# Walking through a minibinder's interface with SepF

The starting design is a helical, 88-residue minibinder set against the cell division protein SepF from Flavonifractor plautii.

Target sequence: MPHDSNIITIYQSWAGKIFIQAPMREQQALDIASLIKEGHIVVLNLERCGSVESQKLLDFISGAAYAREYKMNKIAVSTYLIAPPEVAIISLID

Starting binder sequence: MEELIKKAKEIAKKNKDDPFKAQKEIKELLGLHGKIHTLENLAKSLGKKVEDLSEEEIKKWILAKVAFALLVYGDEKTFEEILKKKIN

This is the structural model for those sequences.
């Protein structure tokens, strides 16, 4: 299946899962951070959190992501995409 | 900075069973308040632009991030390695 034989796409070997998380309380932060530790993609939807809970969750989870050089992109007002560094993130907002 | 690193590590290890207490104590130790998950958030909390953040302010922010990671990963060796890489 060649389209450019000089390029090896290592993203084909990524074997994690995509977890969609909509926490209501900061206590869910460790479970979410564990998904990051395990190499999964997390879609973090904070719409059900208050301002204080969102702050605690984001500060905590961003630490876990930062340490592993994960990508953490805001993709909507209350939603973040958190992905391992080998995962390409492409915005197709035309 | 080395004294702050020692204290932040101790807070994280002492409070493994209560990570949000640890988070709060680490932020208090480092003089960090409000939302700090990005450098832009840090700058806003200090009333500054990102380009005006001092080296010390950025290092404290990095230490907080890595200390929060220690709460998740529990690996002090990894903490030391990551911190050396990021603060270097």
């Amino acid at each position: 299946m060649p389209h450019d034989s000089n390029i090896i796409t290592i993203y084909q070997s990524w074997a994690g899962k995509i977890f969609i998380q909509a926490p209501m309380r900061e206590q869910q932060a460790l479970d979410i951070a564990s998904l990051i530790k395990e190499g999964h993609i997390v879609v973090l939807n904070l719409e059900r959190c208050g301002s204080v809970e969102s702050q605690k969750l984001l500060d905590f989870i961003s630490g876990a992501a930062y340490a592993r050089e994960y990508k953490m992109n805001k993709i909507a007002v209350s939603t973040y995409l958190i992905a391992p560094p080998e995962v390409a993130i492409i915005s197709l907002i035309d | 900075m080395e004294e702050l690193i020692k204290k932040a590590k101790e807070i994280a290890k002492k409070n493994k069973d209560d990570p949000f207490k640890a988070q709060k104590e680490i932020k208090e130790l480092l003089g960090l308040h409000g939302k700090i998950h990005t450098l832009e958030n840090l700058a806003k909390s200090l009333g500054k632009k990102v380009e005006d953040l001092s080296e010390e302010e950025i290092k404290k922010w990095i230490l907080a991030k890595v200390a929060f990671a220690l709460l998740v990963y529990g690996d002090e060796k990894t903490f030391e390695e990551i911190l050396k890489k990021k603060i270097n």

The binder's helix 2 sits by target Phe60, a loop runs past target Gln55 and Asp59, helix 4 lies along the target helix bearing Phe60 and Tyr66, and helix 5 reaches target Glu69. These structures and all the binding effects, however plausible, are computed rather than measured. Each mutant is made from, and compared with, the best design so far, called the incumbent.

## 1. Leu4Glu

Binder Leu4, in helix 1, has no lasting contact with SepF. In silico, the Leu4Glu mutant's affinity is on par with the incumbent's. Glutamate also stays clear of the target, which probably explains the tie, and leucine remains.

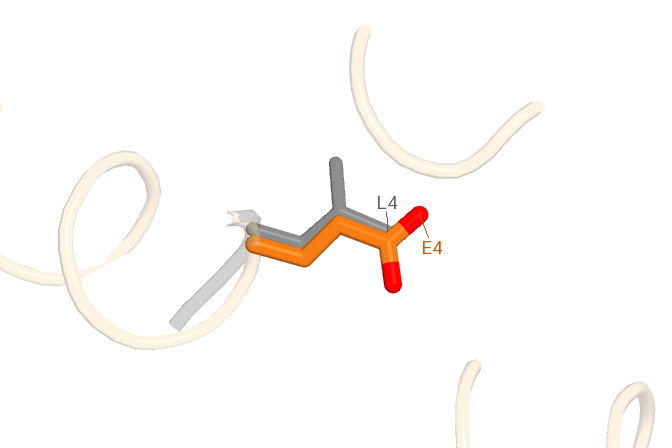
Leu4Glu, with the old side chain gray and the new orange; target residues, blue in these close-ups, are too distant to appear here. In every panel, a dashed line is a polar contact in that particular model; the discussion ignores those that don't recur across predictions.

## 2. His37Glu

In the binder's loop, His37 rests against target Leu58 and hydrogen-bonds through its backbone to Asp59. Following His37Glu, predicted affinity decreases. Glutamate keeps both contacts and adds target Tyr80, but its negative charge may sit poorly near Asp59. Histidine stays.

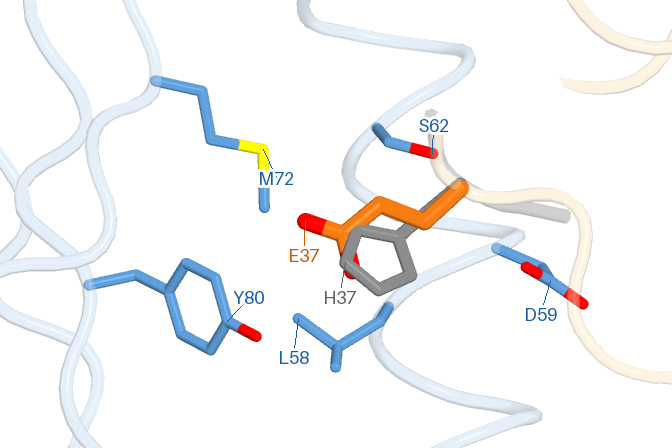
His37Glu beside target Leu58, Asp59 and Tyr80.

## 3. Lys86Ile

Binder Lys86, in helix 5, touches target Tyr66 and forms a salt bridge with Glu69. The binder bearing Lys86Ile is predicted to stick about as well as the incumbent. Isoleucine loses those contacts, and binder Lys85 loses its own bridge to Glu69, suggesting that these charge pairs contribute little. Lysine is retained.

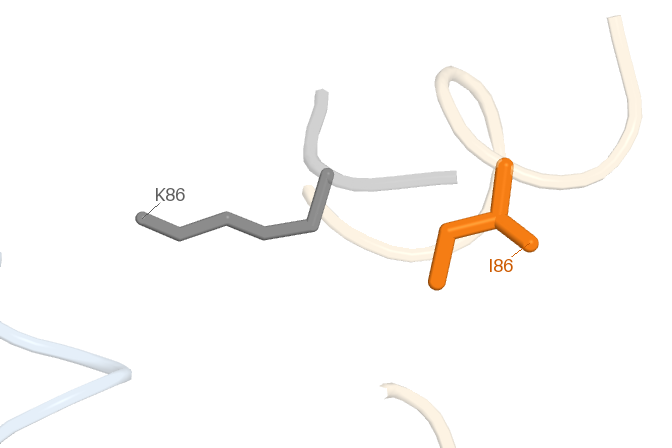
Lys86Ile, with the old binder laid onto the new pose and no target residue in range.

## 4. Ile36Val/Ala69Tyr

Binder loop residue Ile36 meets target Asp59 through packing and a backbone hydrogen bond, while Ala69 in helix 4 grazes target Gly63, Ala64 and Ala67. Given both mutations, the binder is expected to bind worse. Tyrosine reaches target Phe60 and Ala64, but valine loses the bond and nearly lets go of Asp59. A loosened loop or a crowded helix could be responsible; neither mutation is kept.

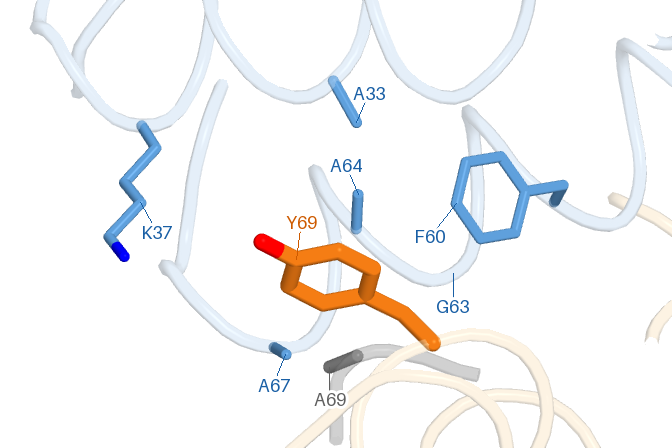
Ala69Tyr among target Phe60, Gly63, Ala64 and Ala67.

## 5. Ala12Val/Gln23Met

Binder Ala12, in helix 1, lies off the interface; Gln23, in helix 2, hydrogen-bonds to the backbone of target Lys56. Relative to the incumbent, Ala12Val/Gln23Met strengthens the modelled association, and both mutations carry forward. Methionine trades the bond for packing against target Asp59 and Phe60, while valine makes no steady contact. A flexible, nonpolar chain plausibly suits the aromatic ring, though neither mutation is tested alone.

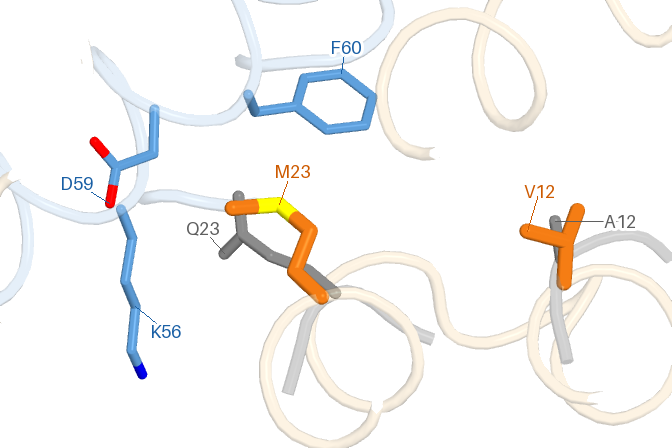
Gln23Met and Ala12Val, with target Lys56, Asp59 and Phe60.

## 6. Leu4Glu

Binder Leu4 is still away from the interface. The computed affinity of Leu4Glu roughly matches the new incumbent's. Glutamate again finds no partner on SepF and is not adopted.

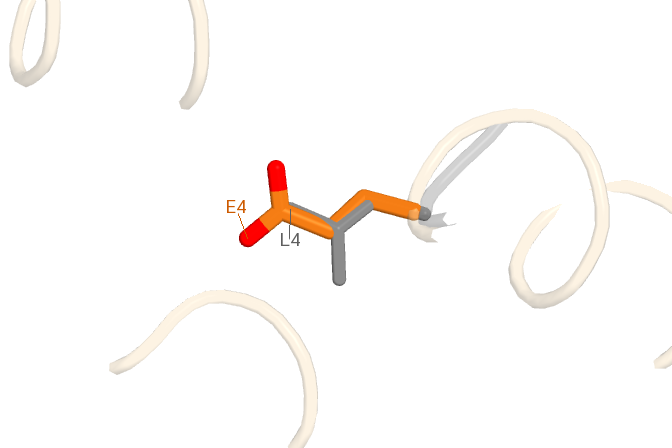
Leu4Glu, with no target residue near enough to draw.

## 7. Gly74Lys/Asn88Ser

Binder Gly74 and Asn88 occupy loops without steady target contacts. After Gly74Lys/Asn88Ser, predicted affinity is maintained, presumably because neither replacement engages SepF. The incumbent stands.

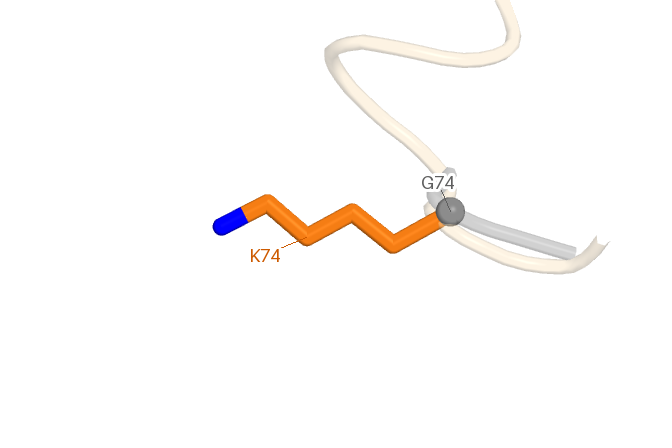
Gly74Lys, with no target residue nearby.

## 8. Phe20Leu

Binder Phe20, in helix 2, lies against target Glu26, Ala29 and Lys56. The binder bearing Phe20Leu is predicted to stick far better, and becomes the incumbent. Leucine settles against target Glu26 and Gln27; elsewhere, binder Ile36 regains packing on target Asp59, lost in mutant 5, and binder Val72 reaches target Lys37. The smaller hydrophobic side chain may let the whole binder seat more snugly.

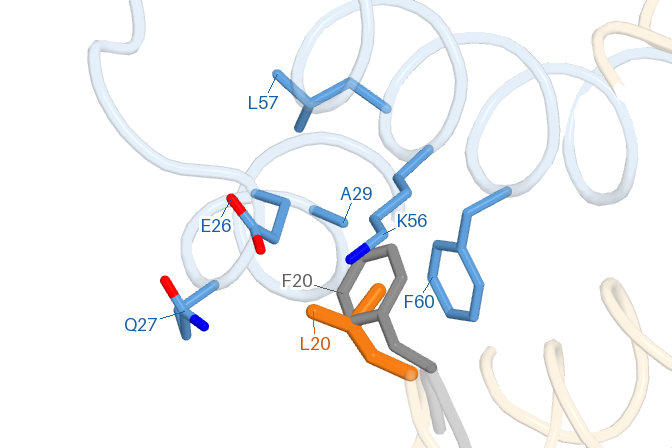
Phe20Leu with target Glu26, Gln27, Ala29 and Lys56.

## 9. His37Leu/Ile62Tyr

Binder His37 contacts target Leu58 and Asp59, and Ile62, in helix 4, leans on target Tyr66. With His37Leu/Ile62Tyr, binding is expected to be far worse. Leucine adds target Met72 and Tyr80, and tyrosine still meets Tyr66. However, binder Trp61 leaves Tyr66, and binder Lys86 loses its hydrogen bond and salt bridge. Bulk at position 62 may disturb its neighbours, but the mutations' effects cannot be separated. Both are dropped.

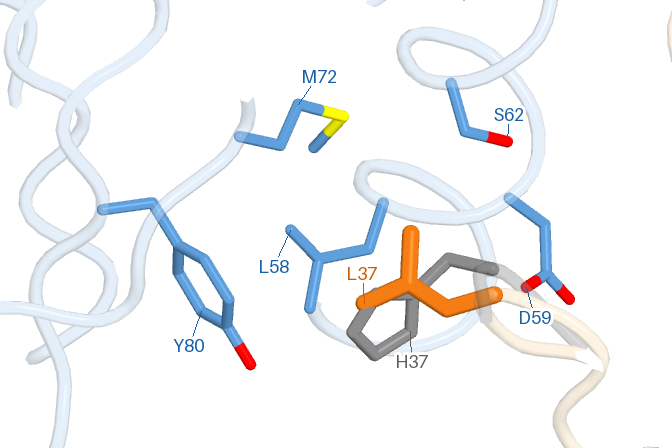
His37Leu near target Leu58, Asp59, Met72 and Tyr80.

## 10. Lys35Arg/Ile62Trp

Binder loop residue Lys35 touches target Gln55 and bonds to it through the backbone; binder Ile62 contacts target Tyr66. Lys35Arg/Ile62Trp weakens the modelled association and is set aside. Arginine bonds instead to the backbone of target Ser51, and tryptophan touches Tyr66 while binder Lys86 loses hold of that residue. Crowding is again plausible, as is a cost from the altered loop.

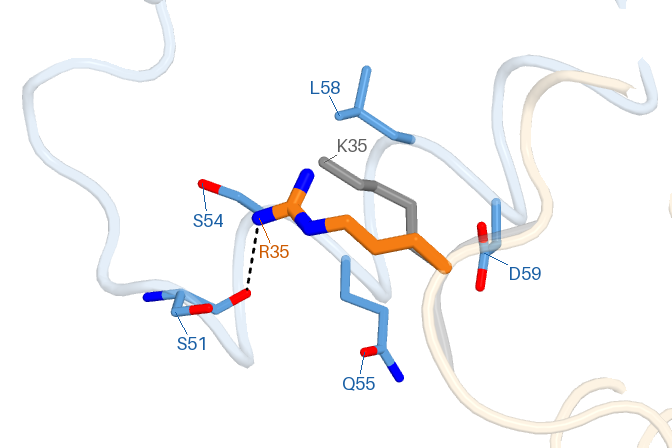
Lys35Arg alongside target Ser51, Gln55 and Asp59.

## 11. Ile36Ala

Binder Ile36 both packs against and hydrogen-bonds to target Asp59. In silico, the Ile36Ala mutant's affinity falls far below the incumbent's. The backbone bond survives but the packing disappears, suggesting that the large, branched side chain matters in its own right. Isoleucine stays.

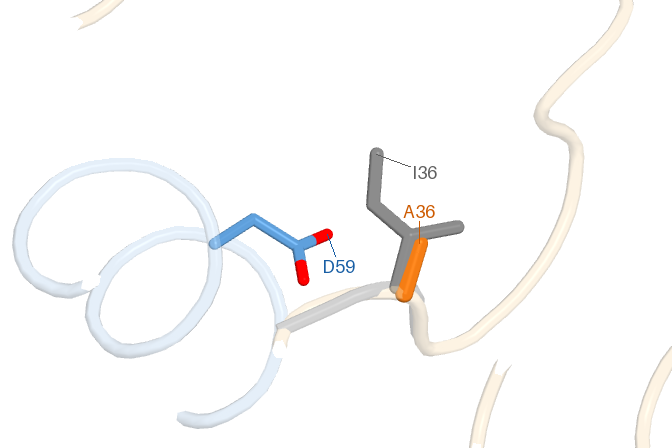
Ile36Ala next to target Asp59.

## 12. His37Ser

Binder His37 sits against target Leu58, with its backbone bonded to Asp59. Following His37Ser, computed affinity holds about level. Serine preserves both contacts, so the histidine ring seems dispensable, though the incumbent is unchanged.

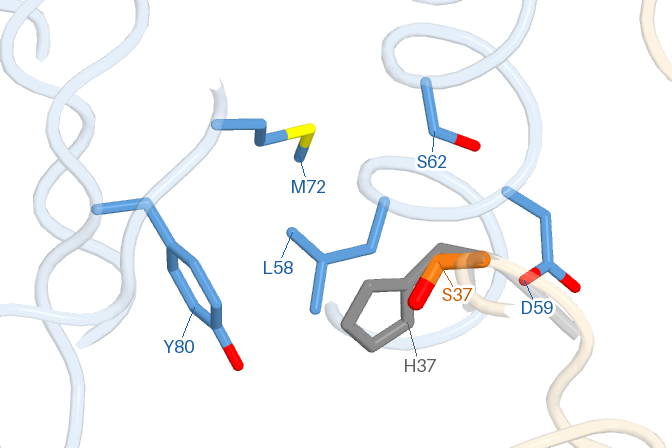
His37Ser with target Leu58, Asp59 and Ser62.

## 13. Lys86His

In the incumbent, Lys86 touches target Tyr66, bonds to its backbone and pairs with Glu69. The Lys86His binder is predicted to hold on about equally well. Histidine packs against and hydrogen-bonds to Tyr66 without the salt bridge, which again looks optional. Lysine remains.

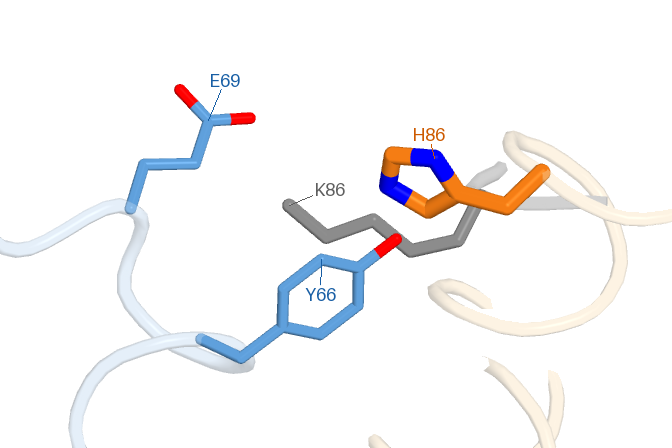
Lys86His beside target Tyr66 and Glu69.

## 14. Ala69Met

Binder Ala69 only brushes target Gly63, Ala64 and Ala67. Given Ala69Met, the binder is expected to bind worse. Methionine presses on Ala67, but binder Pro19 loses target Leu30 and binder Lys86 loses its polar contacts. Like tyrosine earlier, it may wedge closely spaced helices apart. Alanine is kept.

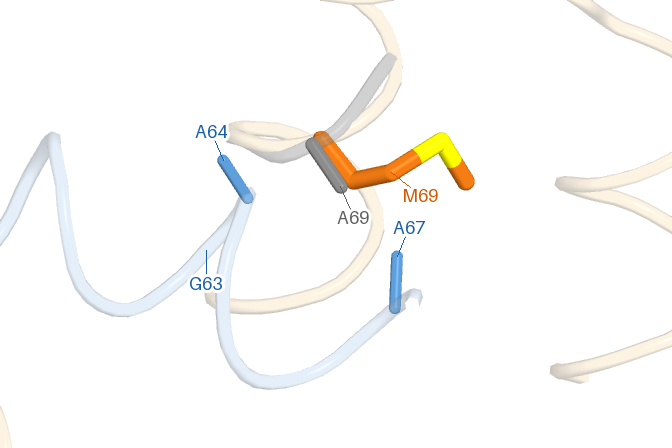
Ala69Met facing target Gly63, Ala64 and Ala67.

## 15. Val66Pro

Binder Val66, in helix 4, rests on target Tyr66. Val66Pro greatly weakens the predicted association and is discarded. Proline keeps that contact, but binder Ile62 loses its packing on target Tyr66, as does binder Lys65 on target Ser62. Lacking a backbone amide hydrogen, proline probably distorts the helix.

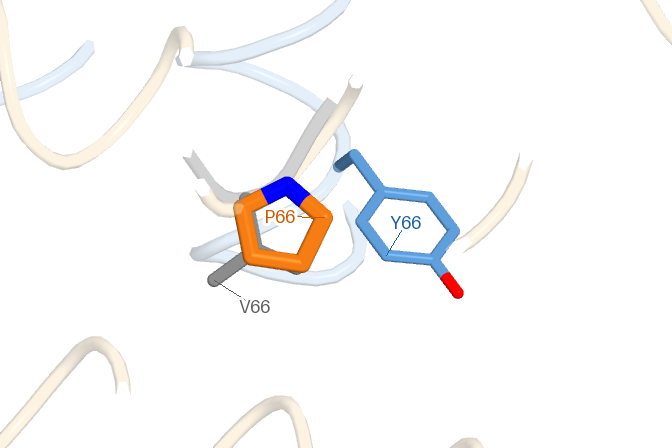
Val66Pro against target Tyr66.

## 16. Leu20Ser/Ile36Leu

Binder Leu20 contacts target Glu26 and Gln27, and binder Ile36 holds target Asp59. The double mutant's computed affinity declines sharply. Serine replaces packing with a hydrogen bond to Glu26, and leucine at 36 keeps only the backbone bond. Lost packing at either site could explain the decline, and the incumbent stands.

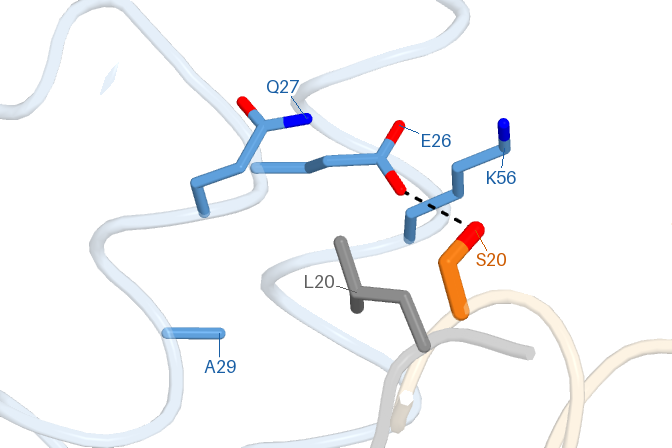
Leu20Ser near target Glu26, Gln27, Ala29 and Lys56.

## 17. Leu20Phe/Gly34Asn

Binder Leu20 lies on target Glu26 and Gln27, while loop residue Gly34 skims target Gln55 and Asp59. After Leu20Phe/Gly34Asn, predicted affinity drops steeply. Phenylalanine resumes its earlier contacts, and the Ile36 and Val72 packing gained in mutant 8 vanishes. That reversal could suffice, although asparagine, still scarcely touching SepF, may contribute. Neither is kept.

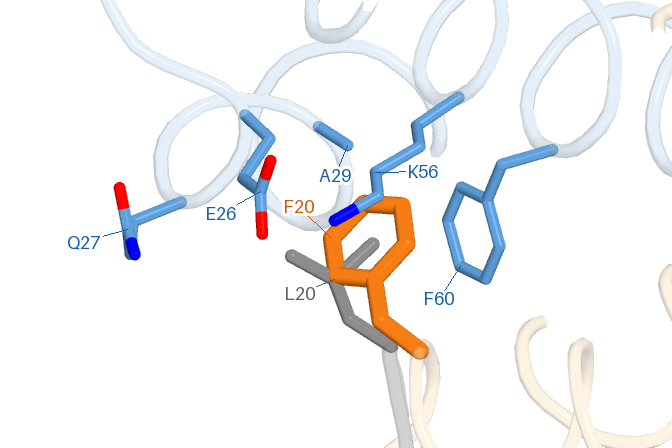
Leu20Phe with target Glu26, Ala29, Lys56 and Phe60.

## 18. Gly34Ser/Lys86Leu

Binder Gly34 lightly contacts target Gln55 and Asp59; binder Lys86 engages target Tyr66 and Glu69. The binder bearing both mutations is predicted to stick worse, so neither carries forward. Serine remains peripheral, leucine disengages, and binder Val66 and Ile82 lose their packing, though binder Phe79 gains target Ala67. Since position 86 tolerates other changes, lost glycine flexibility is a possible, unproven cause.

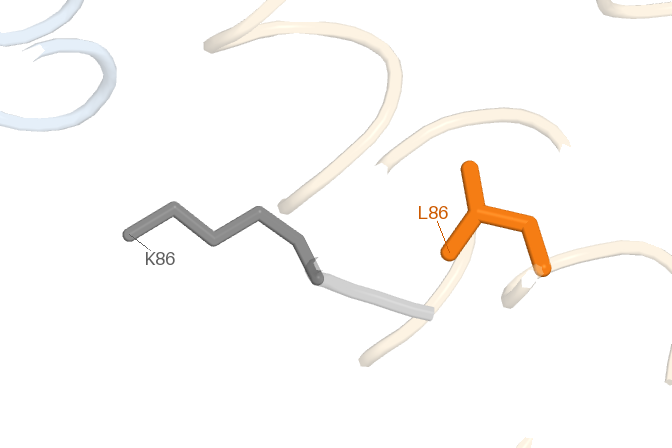
Lys86Leu, with the old binder overlaid on the new pose and no target residue close enough to show.

## 19. Lys86Glu

Binder Lys86 contacts target Tyr66 and offers a positive charge to Glu69. Given Lys86Glu, the binder is expected to bind much as before. Glutamate merely grazes Tyr66, further suggesting that the salt bridge matters little. Lysine stays.

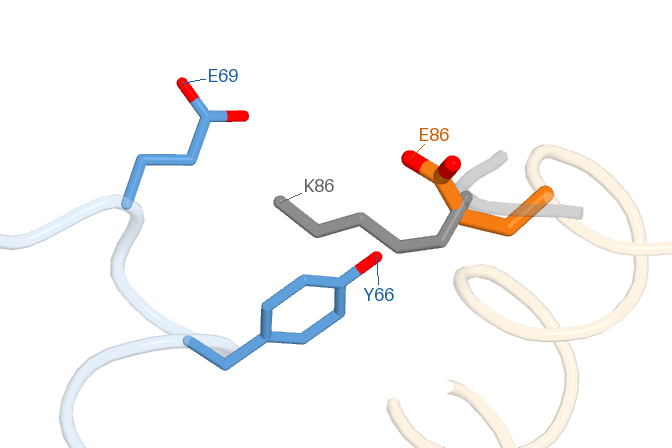
Lys86Glu with target Tyr66 and Glu69.

## What SepF wants from a binder

The best design overall carries Ala12Val/Phe20Leu/Gln23Met. It is predicted to bind far better than the start, with a confidently modelled interface.

Final binder sequence: MEELIKKAKEIVKKNKDDPLKAMKEIKELLGLHGKIHTLENLAKSLGKKVEDLSEEEIKKWILAKVAFALLVYGDEKTFEEILKKKIN

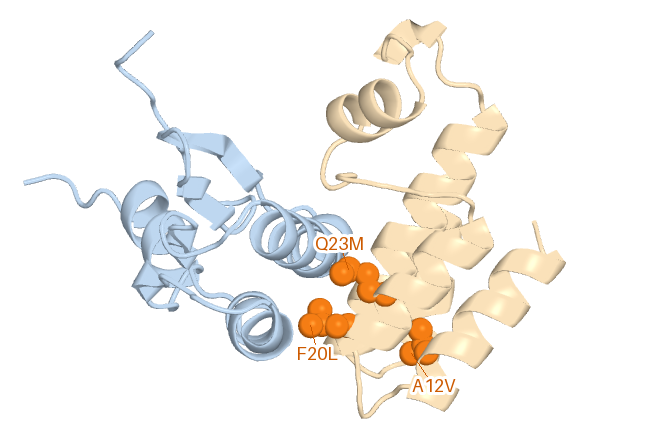
The final complex, with the target pale blue, the binder pale orange and the Ala12Val, Phe20Leu and Gln23Met side chains as orange spheres.

The predictions favor a medium-sized hydrophobic side chain, leucine, at binder position 20 against target Glu26 and Gln27, and isoleucine at 36 against target Asp59. They also favor methionine at 23 beside target Phe60, at least together with valine at 12. Binder helix 4 appears to need an unbroken backbone, a small residue at 69 and modest aliphatic side chains at 62 and 66 around target Tyr66.

In the binder, they argue against proline at 66, glutamate at 37, alanine at 36 and bulk at 69 and, less certainly, against aromatics at 62 or replacing Gly34. Position 37 accepts serine, while positions 4, 74, 86 and 88 show little to gain from the substitutions tried.